Client: The target is the cold shock-like protein CspA: MSTQTGIVKWFNDSKGFGFITPDGGGADLFAHFQDIQSTGFKSLAENQRVSFDRGTGPKGEKATNIRPL

The starting binder is a nanobody: EVQLVESGGGLVQAGGSLRLSCAASGFTLSNAIVDWYRQAPGKQRVVVASIFPGYSPTYSNSVKGRFTISRDNAKNTVYLQMNSLKPEDTAVYYCAAEEPSPERKIPDEYWGQGTQVTVSS

Computed backbone of the complex, before any changes:
């Protein structure tokens, strides 16, 4: 499974979700705190670079295995 | 017109159970993030449980192990099963729903009117 990269468009800490804009183009991907690979508080910063895998969610593609770069 | 209607609240003795329902019309809950909030007298409204398809439900520490959130898509309804109730669970309980969108960082949630839960000692 190929790891992709992108930039966090926004992430709402209170709701635990946001969206990632993939470097390769296409639609923004849903990002959920449960998919963040972290041992602490699971959150992302706006404009943070991340790596991720693509997955399928209820409304289309999502980012999984999300790691801050 | 979107409506969320909570029901199932009431007066119950400590240690008892209640099941709250949140029924939606004009909005499909199967693709939404649905939260149960509660507001105790004189306190801020806080989330107690959250459900979103494809993800594990989440719970506040104060209700973990006692409350269970679930969804019945055929009835377009979300439930909160509340067991081992304590007087500190006394509050108005609200359901709120949102469909995520990449263009909207600030939540634009639909809210119900709330249902009162009173737990007596």
């Amino acid at each position: 499974m190929s790891t992709q990269t992108g930039i966090v468009k926004w992430f709402n800490d209170s709701k635990g979700f946001g969206f990632i804009t993939p470097d390769g183009g296409g639609a923004d991907l849903f990002a959920h705190f449960q998919d963040i690979q972290s041992t602490g508080f699971k959150s992302l910063a706006e404009n943070q670079r991340v790596s991720f895998d693509r997955g399928t969610g209820p409304k289309g593609e999502k980012a999984t295995n999300i790691r801050p770069l | 017109e979107v409506q969320l209607v909570e029901s199932g609240g009431g007066l119950v003795q400590a240690g008892g159970s209640l099941r709250l329902s949140c029924a939606a019309s004009g909005f499909t809950l199967s693709n939404a993030i649905v939260d149960w909030y509660r507001q105790a007298p004189g306190k801020q409204r806080v989330v107690v449980a959250s459900i979103f398809p494809g993800y594990s439900p989440t719970y506040s520490n104060s209700v973990k192990g006692r409350f269970t959130i679930s969804r019945d898509n055929a009835k377009n309804t979300v439930y909160l099963q509340m067991n081992s109730l304590k007087p500190e669970d006394t509050a108005v309980y609200y359901c709120a729903a949102e469909e995520p969108s990449p263009e909207r960082k600030i939540p634009d949630e639909y809210w119900g009117q709330g249902t009162q839960v009173t737990v007596s000692s």

What does the site look like?

Consultant: The target presents an aromatic patch of Trp10, Phe17, Phe19, Phe30 and His32, along with Lys15, Pro58 and Lys59 in loops. Numbering runs sequentially along each chain, with no antibody scheme. All structures and binding outcomes here are computed, not measured.

Client: The first trial is E99Y+P100V+P102Y, in CDR3. Binder Glu99 pairs with target Lys59, while the prolines cover target Phe17, Phe19, Phe30 and Asp28. Is predicted binding worse or better?

Consultant: Far worse. No reliable pose emerges, perhaps because the prolines shape the loop, though no single change can be blamed.

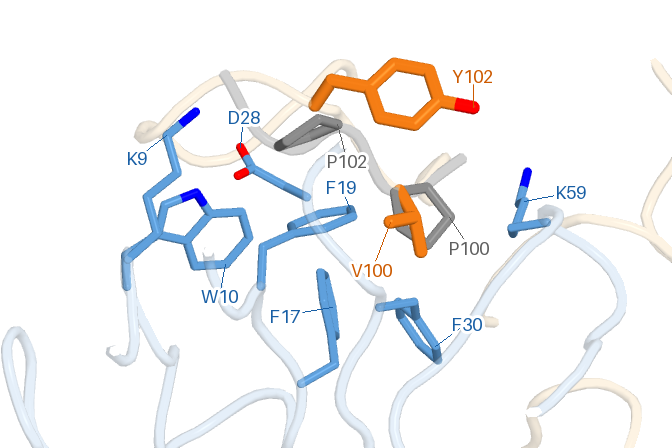
P102Y and P100V near target Trp10, Phe17, Phe19 and Phe30, with old side chains gray, new ones orange and target residues blue. In every panel, a dashed line is a polar contact in that particular model; the description keeps to bonds found in a majority of the models.

Client: P100I+S101Y+P102Y replaces both prolines and binder Ser101, which grazes target Trp10 and Phe19. Does it lose or gain predicted affinity?

Consultant: It loses affinity. The pose is uncertain even with binder Glu99 retained, again suggesting a role for the prolines.

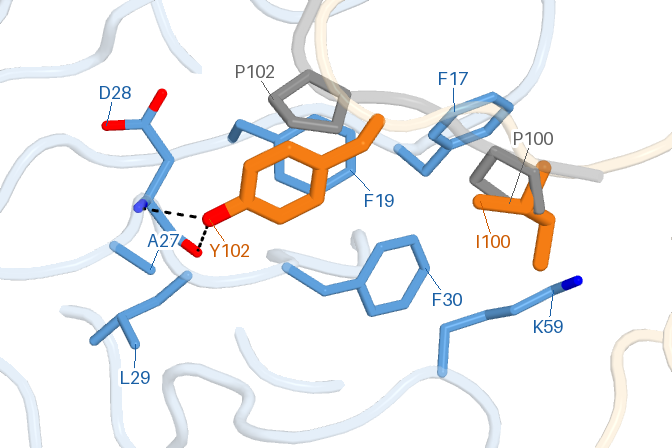
P102Y and P100I near target Phe17, Phe19, Asp28 and Phe30.

Client: In CDR3, Glu98 forms a salt bridge with target Lys15 and rests on Phe17. Does E98F send modelled binding up, down or leave it flat?

Consultant: Up, making it the running best. Phe98 lies against both target residues, and binder framework Tyr37 gains a hydrogen bond to Lys15. The ring probably suits the neighbouring aromatic and the lysine's hydrocarbon stem, while other binder acids balance the charge.

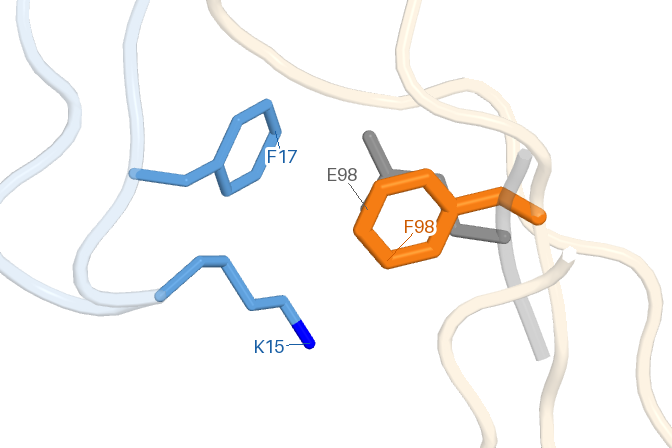
E98F beside target Lys15 and Phe17.

Client: Is the binder predicted to bind better with F98V, which replaces that ring?

Consultant: No, worse. Valine reaches target Phe17 but no longer packs against Lys15, so hydrophobicity without reach seems insufficient.

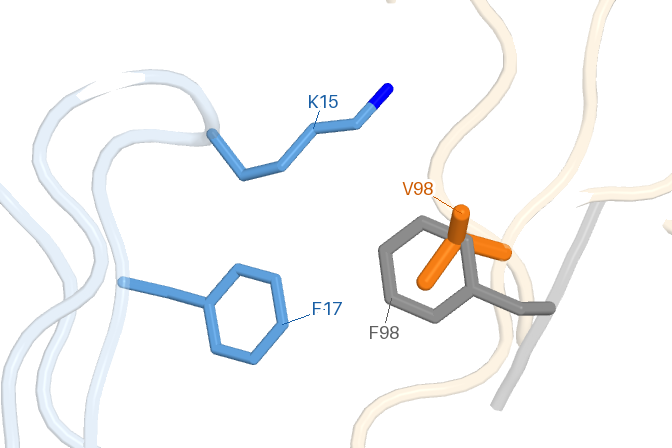
F98V beside target Lys15 and Phe17.

Client: N31L+S101Y alters CDR1's Asn31, against target Lys59, and the binder's peripheral Ser101. How is the computed favourability of binding affected?

Consultant: It is about the same, so neither change stays. Leucine adds contact with target Pro58, but binder Ile33 leaves target Phe17 as binder Phe52 reaches it. Gains and losses may cancel.

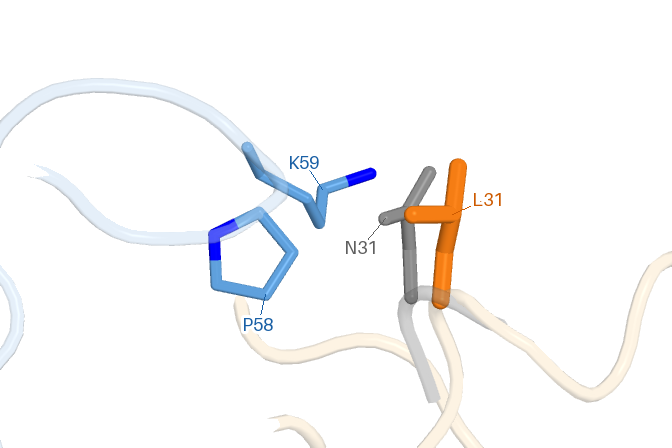
N31L beside target Pro58 and Lys59.

Client: F98Y+S101N+R104Y changes the ring on target Lys15 and Phe17, plus two CDR3 residues that skim target Trp10. Is predicted binding worse or better?

Consultant: Worse. All three keep similar contacts, but binder Glu103 now approaches target Asp28. That repulsion, or the cost of burying a hydroxyl, could contribute.

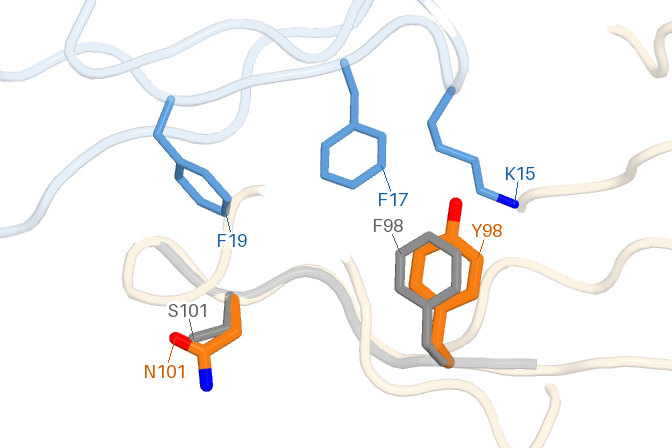
F98Y and S101N near target Lys15, Phe17 and Phe19.

Client: Does S101V alone, at the edge of target Trp10 and Phe19, lose or gain predicted affinity?

Consultant: Neither, so serine stays. Valine touches them just as lightly, and binder Pro102 loses a backbone hydrogen bond to target Lys9 at little apparent cost.

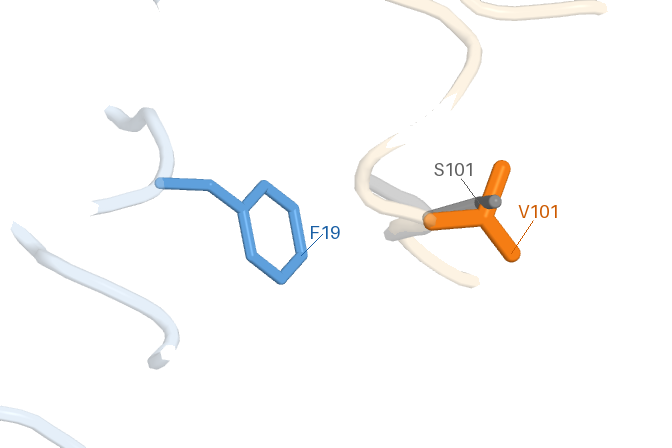
S101V beside target Phe19.

Client: F52M+R104S replaces CDR2's Phe52, on target Phe30, and binder Arg104, which brushes target Trp10. Is modelled binding up, down or flat?

Consultant: Down. The contacts persist, leaving the drop unexplained. Flexible methionine may fit the target's ring less well, but the arginine's removal could also matter.

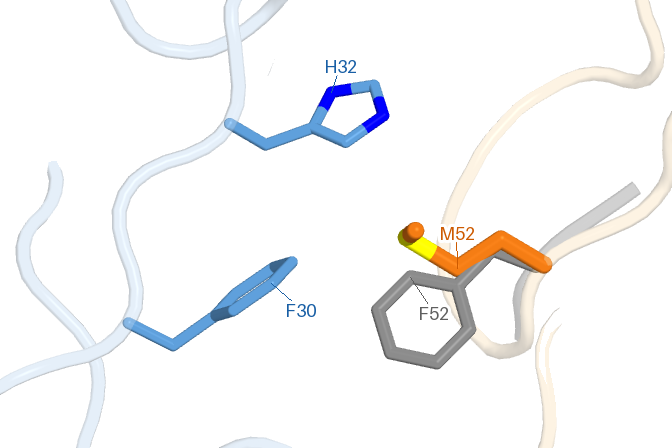
F52M beside target Phe30 and His32.

Client: N31V+S101V revisits the asparagine on target Lys59 and the serine near target Trp10 and Phe19. Is binding expected to improve?

Consultant: Yes, and both changes join the running best. Both valines meet target Lys59, Val101 only faintly, and binder Glu99 now packs against it too. Since S101V alone is neutral, N31V or the pairing probably helps, perhaps by seating the lysine more snugly.

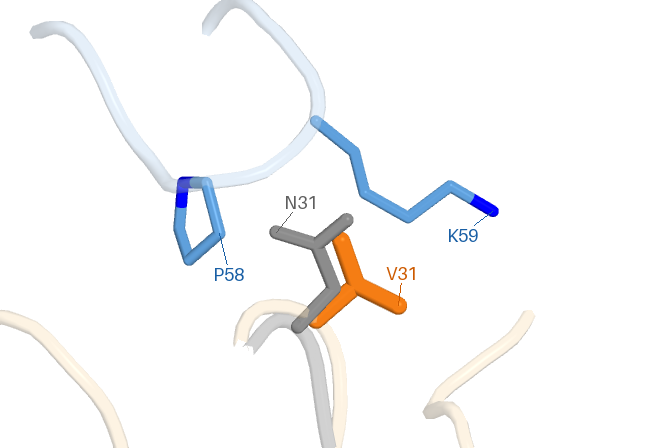
N31V beside target Pro58 and Lys59.

Client: Binder Asp35 and Phe98 both engage target Lys15, while CDR2's Ser56 has a backbone hydrogen bond to target Gln34. How does D35W+S56Y+F98D affect the computed favourability of binding?

Consultant: It falls sharply. Tyrosine keeps the bond and adds packing, but tryptophan trades a salt bridge for simple contact, and the new aspartate finds no stable partner. The losses around target Lys15 likely dominate.

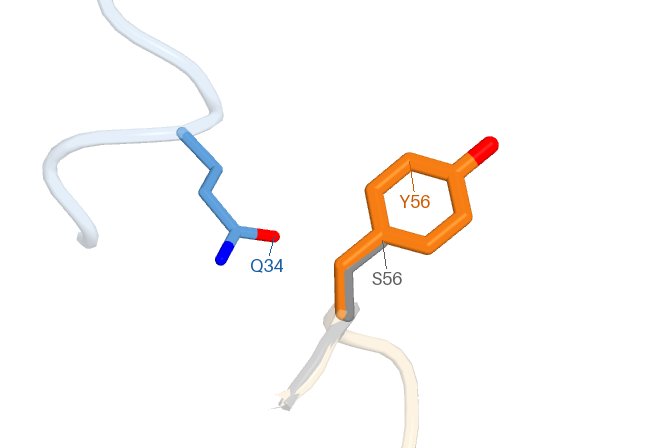
S56Y beside target Gln34.

Client: CDR2's Tyr55 lies on target Phe30, His32 and Gln34 and hydrogen-bonds to target Asp35 and Lys62. Binder Phe98 and Pro100 share target Phe17. Is predicted binding worse or better with Y55P+F98V+P100I?

Consultant: Far worse, with no dependable pose. F98V is already unfavourable alone, and disturbing two more well-packed residues plausibly compounds it.

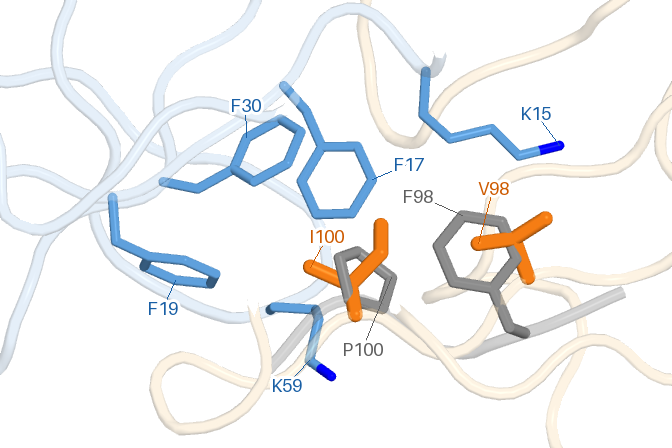
P100I and F98V near target Lys15, Phe17, Phe19 and Phe30.

Client: F98A+K105R changes the ring on target Lys15 and Phe17, and CDR3's Lys105, against target Trp10 and Asn12. Does it lose or gain predicted affinity?

Consultant: It loses affinity. Arginine forms a salt bridge with target Glu46, but alanine makes no lasting contact. The missing ring probably outweighs the new pairing.

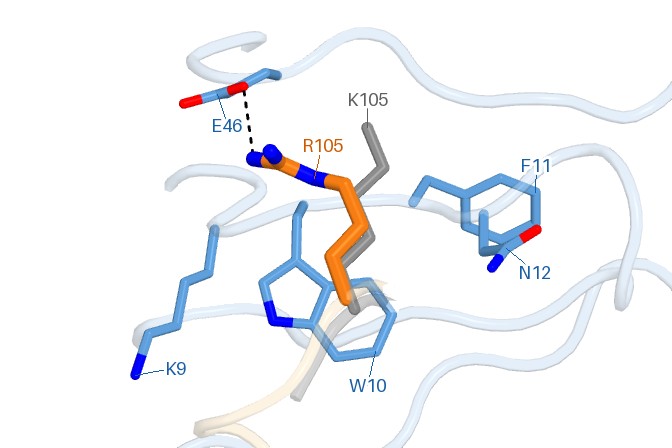
K105R near target Trp10, Asn12 and Glu46.

Client: F52R+Y55D replaces the two CDR2 rings that share target Phe30. Is modelled binding up, down or flat?

Consultant: Far down. The binder cannot be placed with confidence, likely because charged side chains make poor partners for this aromatic surface.

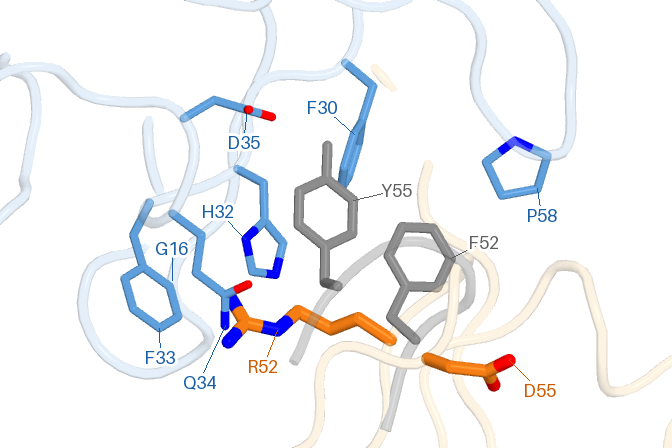
Y55D and F52R, laid onto the earlier design's pose, near target Phe30, His32 and Asp35.

Client: F98V+V101T alters the ring on target Lys15 and Phe17, and the valine grazing target Trp10, Phe19 and Lys59. Is binding expected to improve?

Consultant: No, it is worse. Threonine keeps those light contacts, while Val98 hardly reaches either of the ring's partners, consistent with the loss from F98V alone.

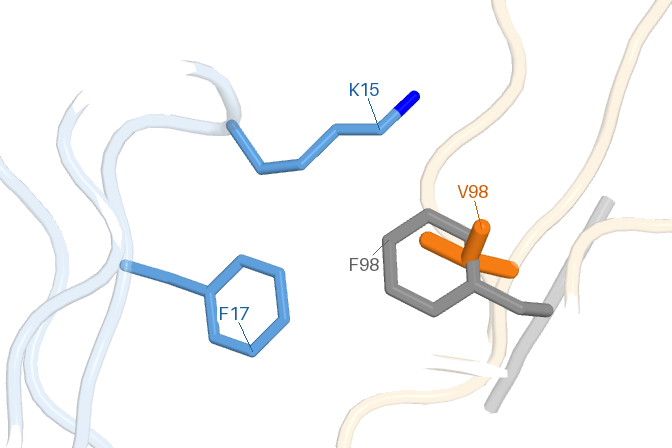
F98V near target Lys15 and Phe17.

Client: CDR3's Glu109 forms a salt bridge with target Lys15. How does E109L affect the computed favourability of binding?

Consultant: It drops steeply, and no trustworthy pose remains. As a lone change, it suggests that this charge pair anchors the interface.

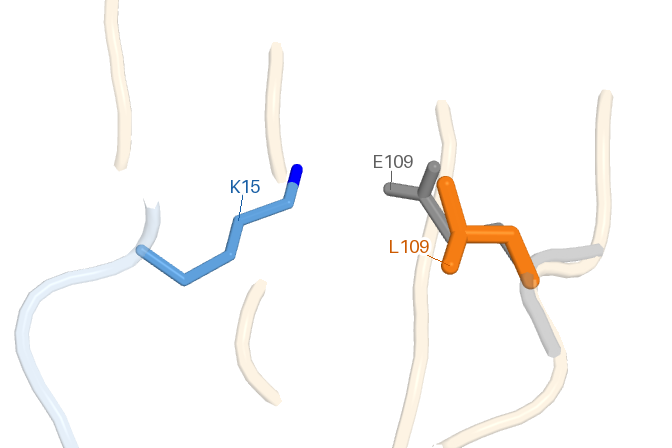
E109L, laid onto the earlier design's pose, beside target Lys15.

Client: In CDR1, Ser30 brushes target Pro58, Ala32 has no consistent contact, and Ile33 rests on target Phe17. Is predicted binding worse or better with S30R+A32M+I33V?

Consultant: Better, so all three stay. Arg30 hydrogen-bonds to the backbone of target Pro58. Met32 and Val33 hold no regular contact, but binder Val31 gains Pro58, and binder Phe52 shifts from it to target Phe17 and His32. Either the bond or the repacking could be responsible.

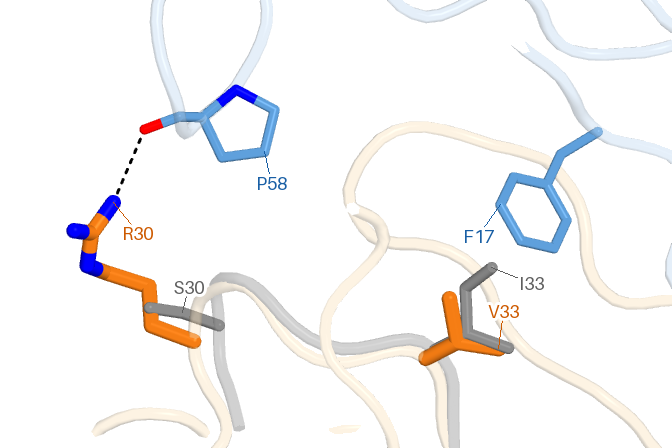
S30R and I33V near target Phe17 and Pro58.

Client: Which design is best overall?

Consultant: The one carrying S30R+N31V+A32M+I33V+E98F+S101V, predicted to bind far better than the start: EVQLVESGGGLVQAGGSLRLSCAASGFTLRVMVVDWYRQAPGKQRVVVASIFPGYSPTYSNSVKGRFTISRDNAKNTVYLQMNSLKPEDTAVYYCAAFEPVPERKIPDEYWGQGTQVTVSS

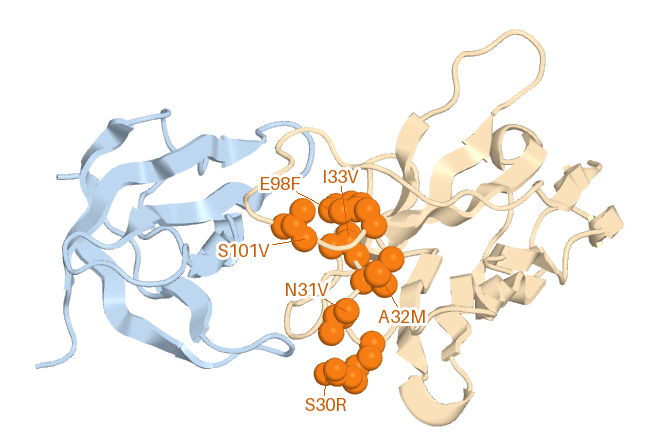
The final complex, with the target pale blue, the binder pale orange and side chains that differ from the start as orange spheres.

Client: What does this target want from a binder?

Consultant: Around target Lys15 and Phe17, the predictions favor phenylalanine at binder position 98 and an acid at 109, both supported by single changes, with binder Asp35 and Tyr37 as further polar partners.

On evidence from combined changes, they favor covering the aromatic patch with the binder's Phe52, Tyr55, Pro100 and Pro102, and meeting the target's Pro58–Lys59 loop with a hydrogen-bond donor at 30 and a compact hydrophobic residue at 31. Binder position 101 appears tolerant.

Avoid shrinking the ring at 98, removing the acids around target Lys15, putting charges in place of the CDR2 aromatics, or replacing Pro100 and Pro102 together.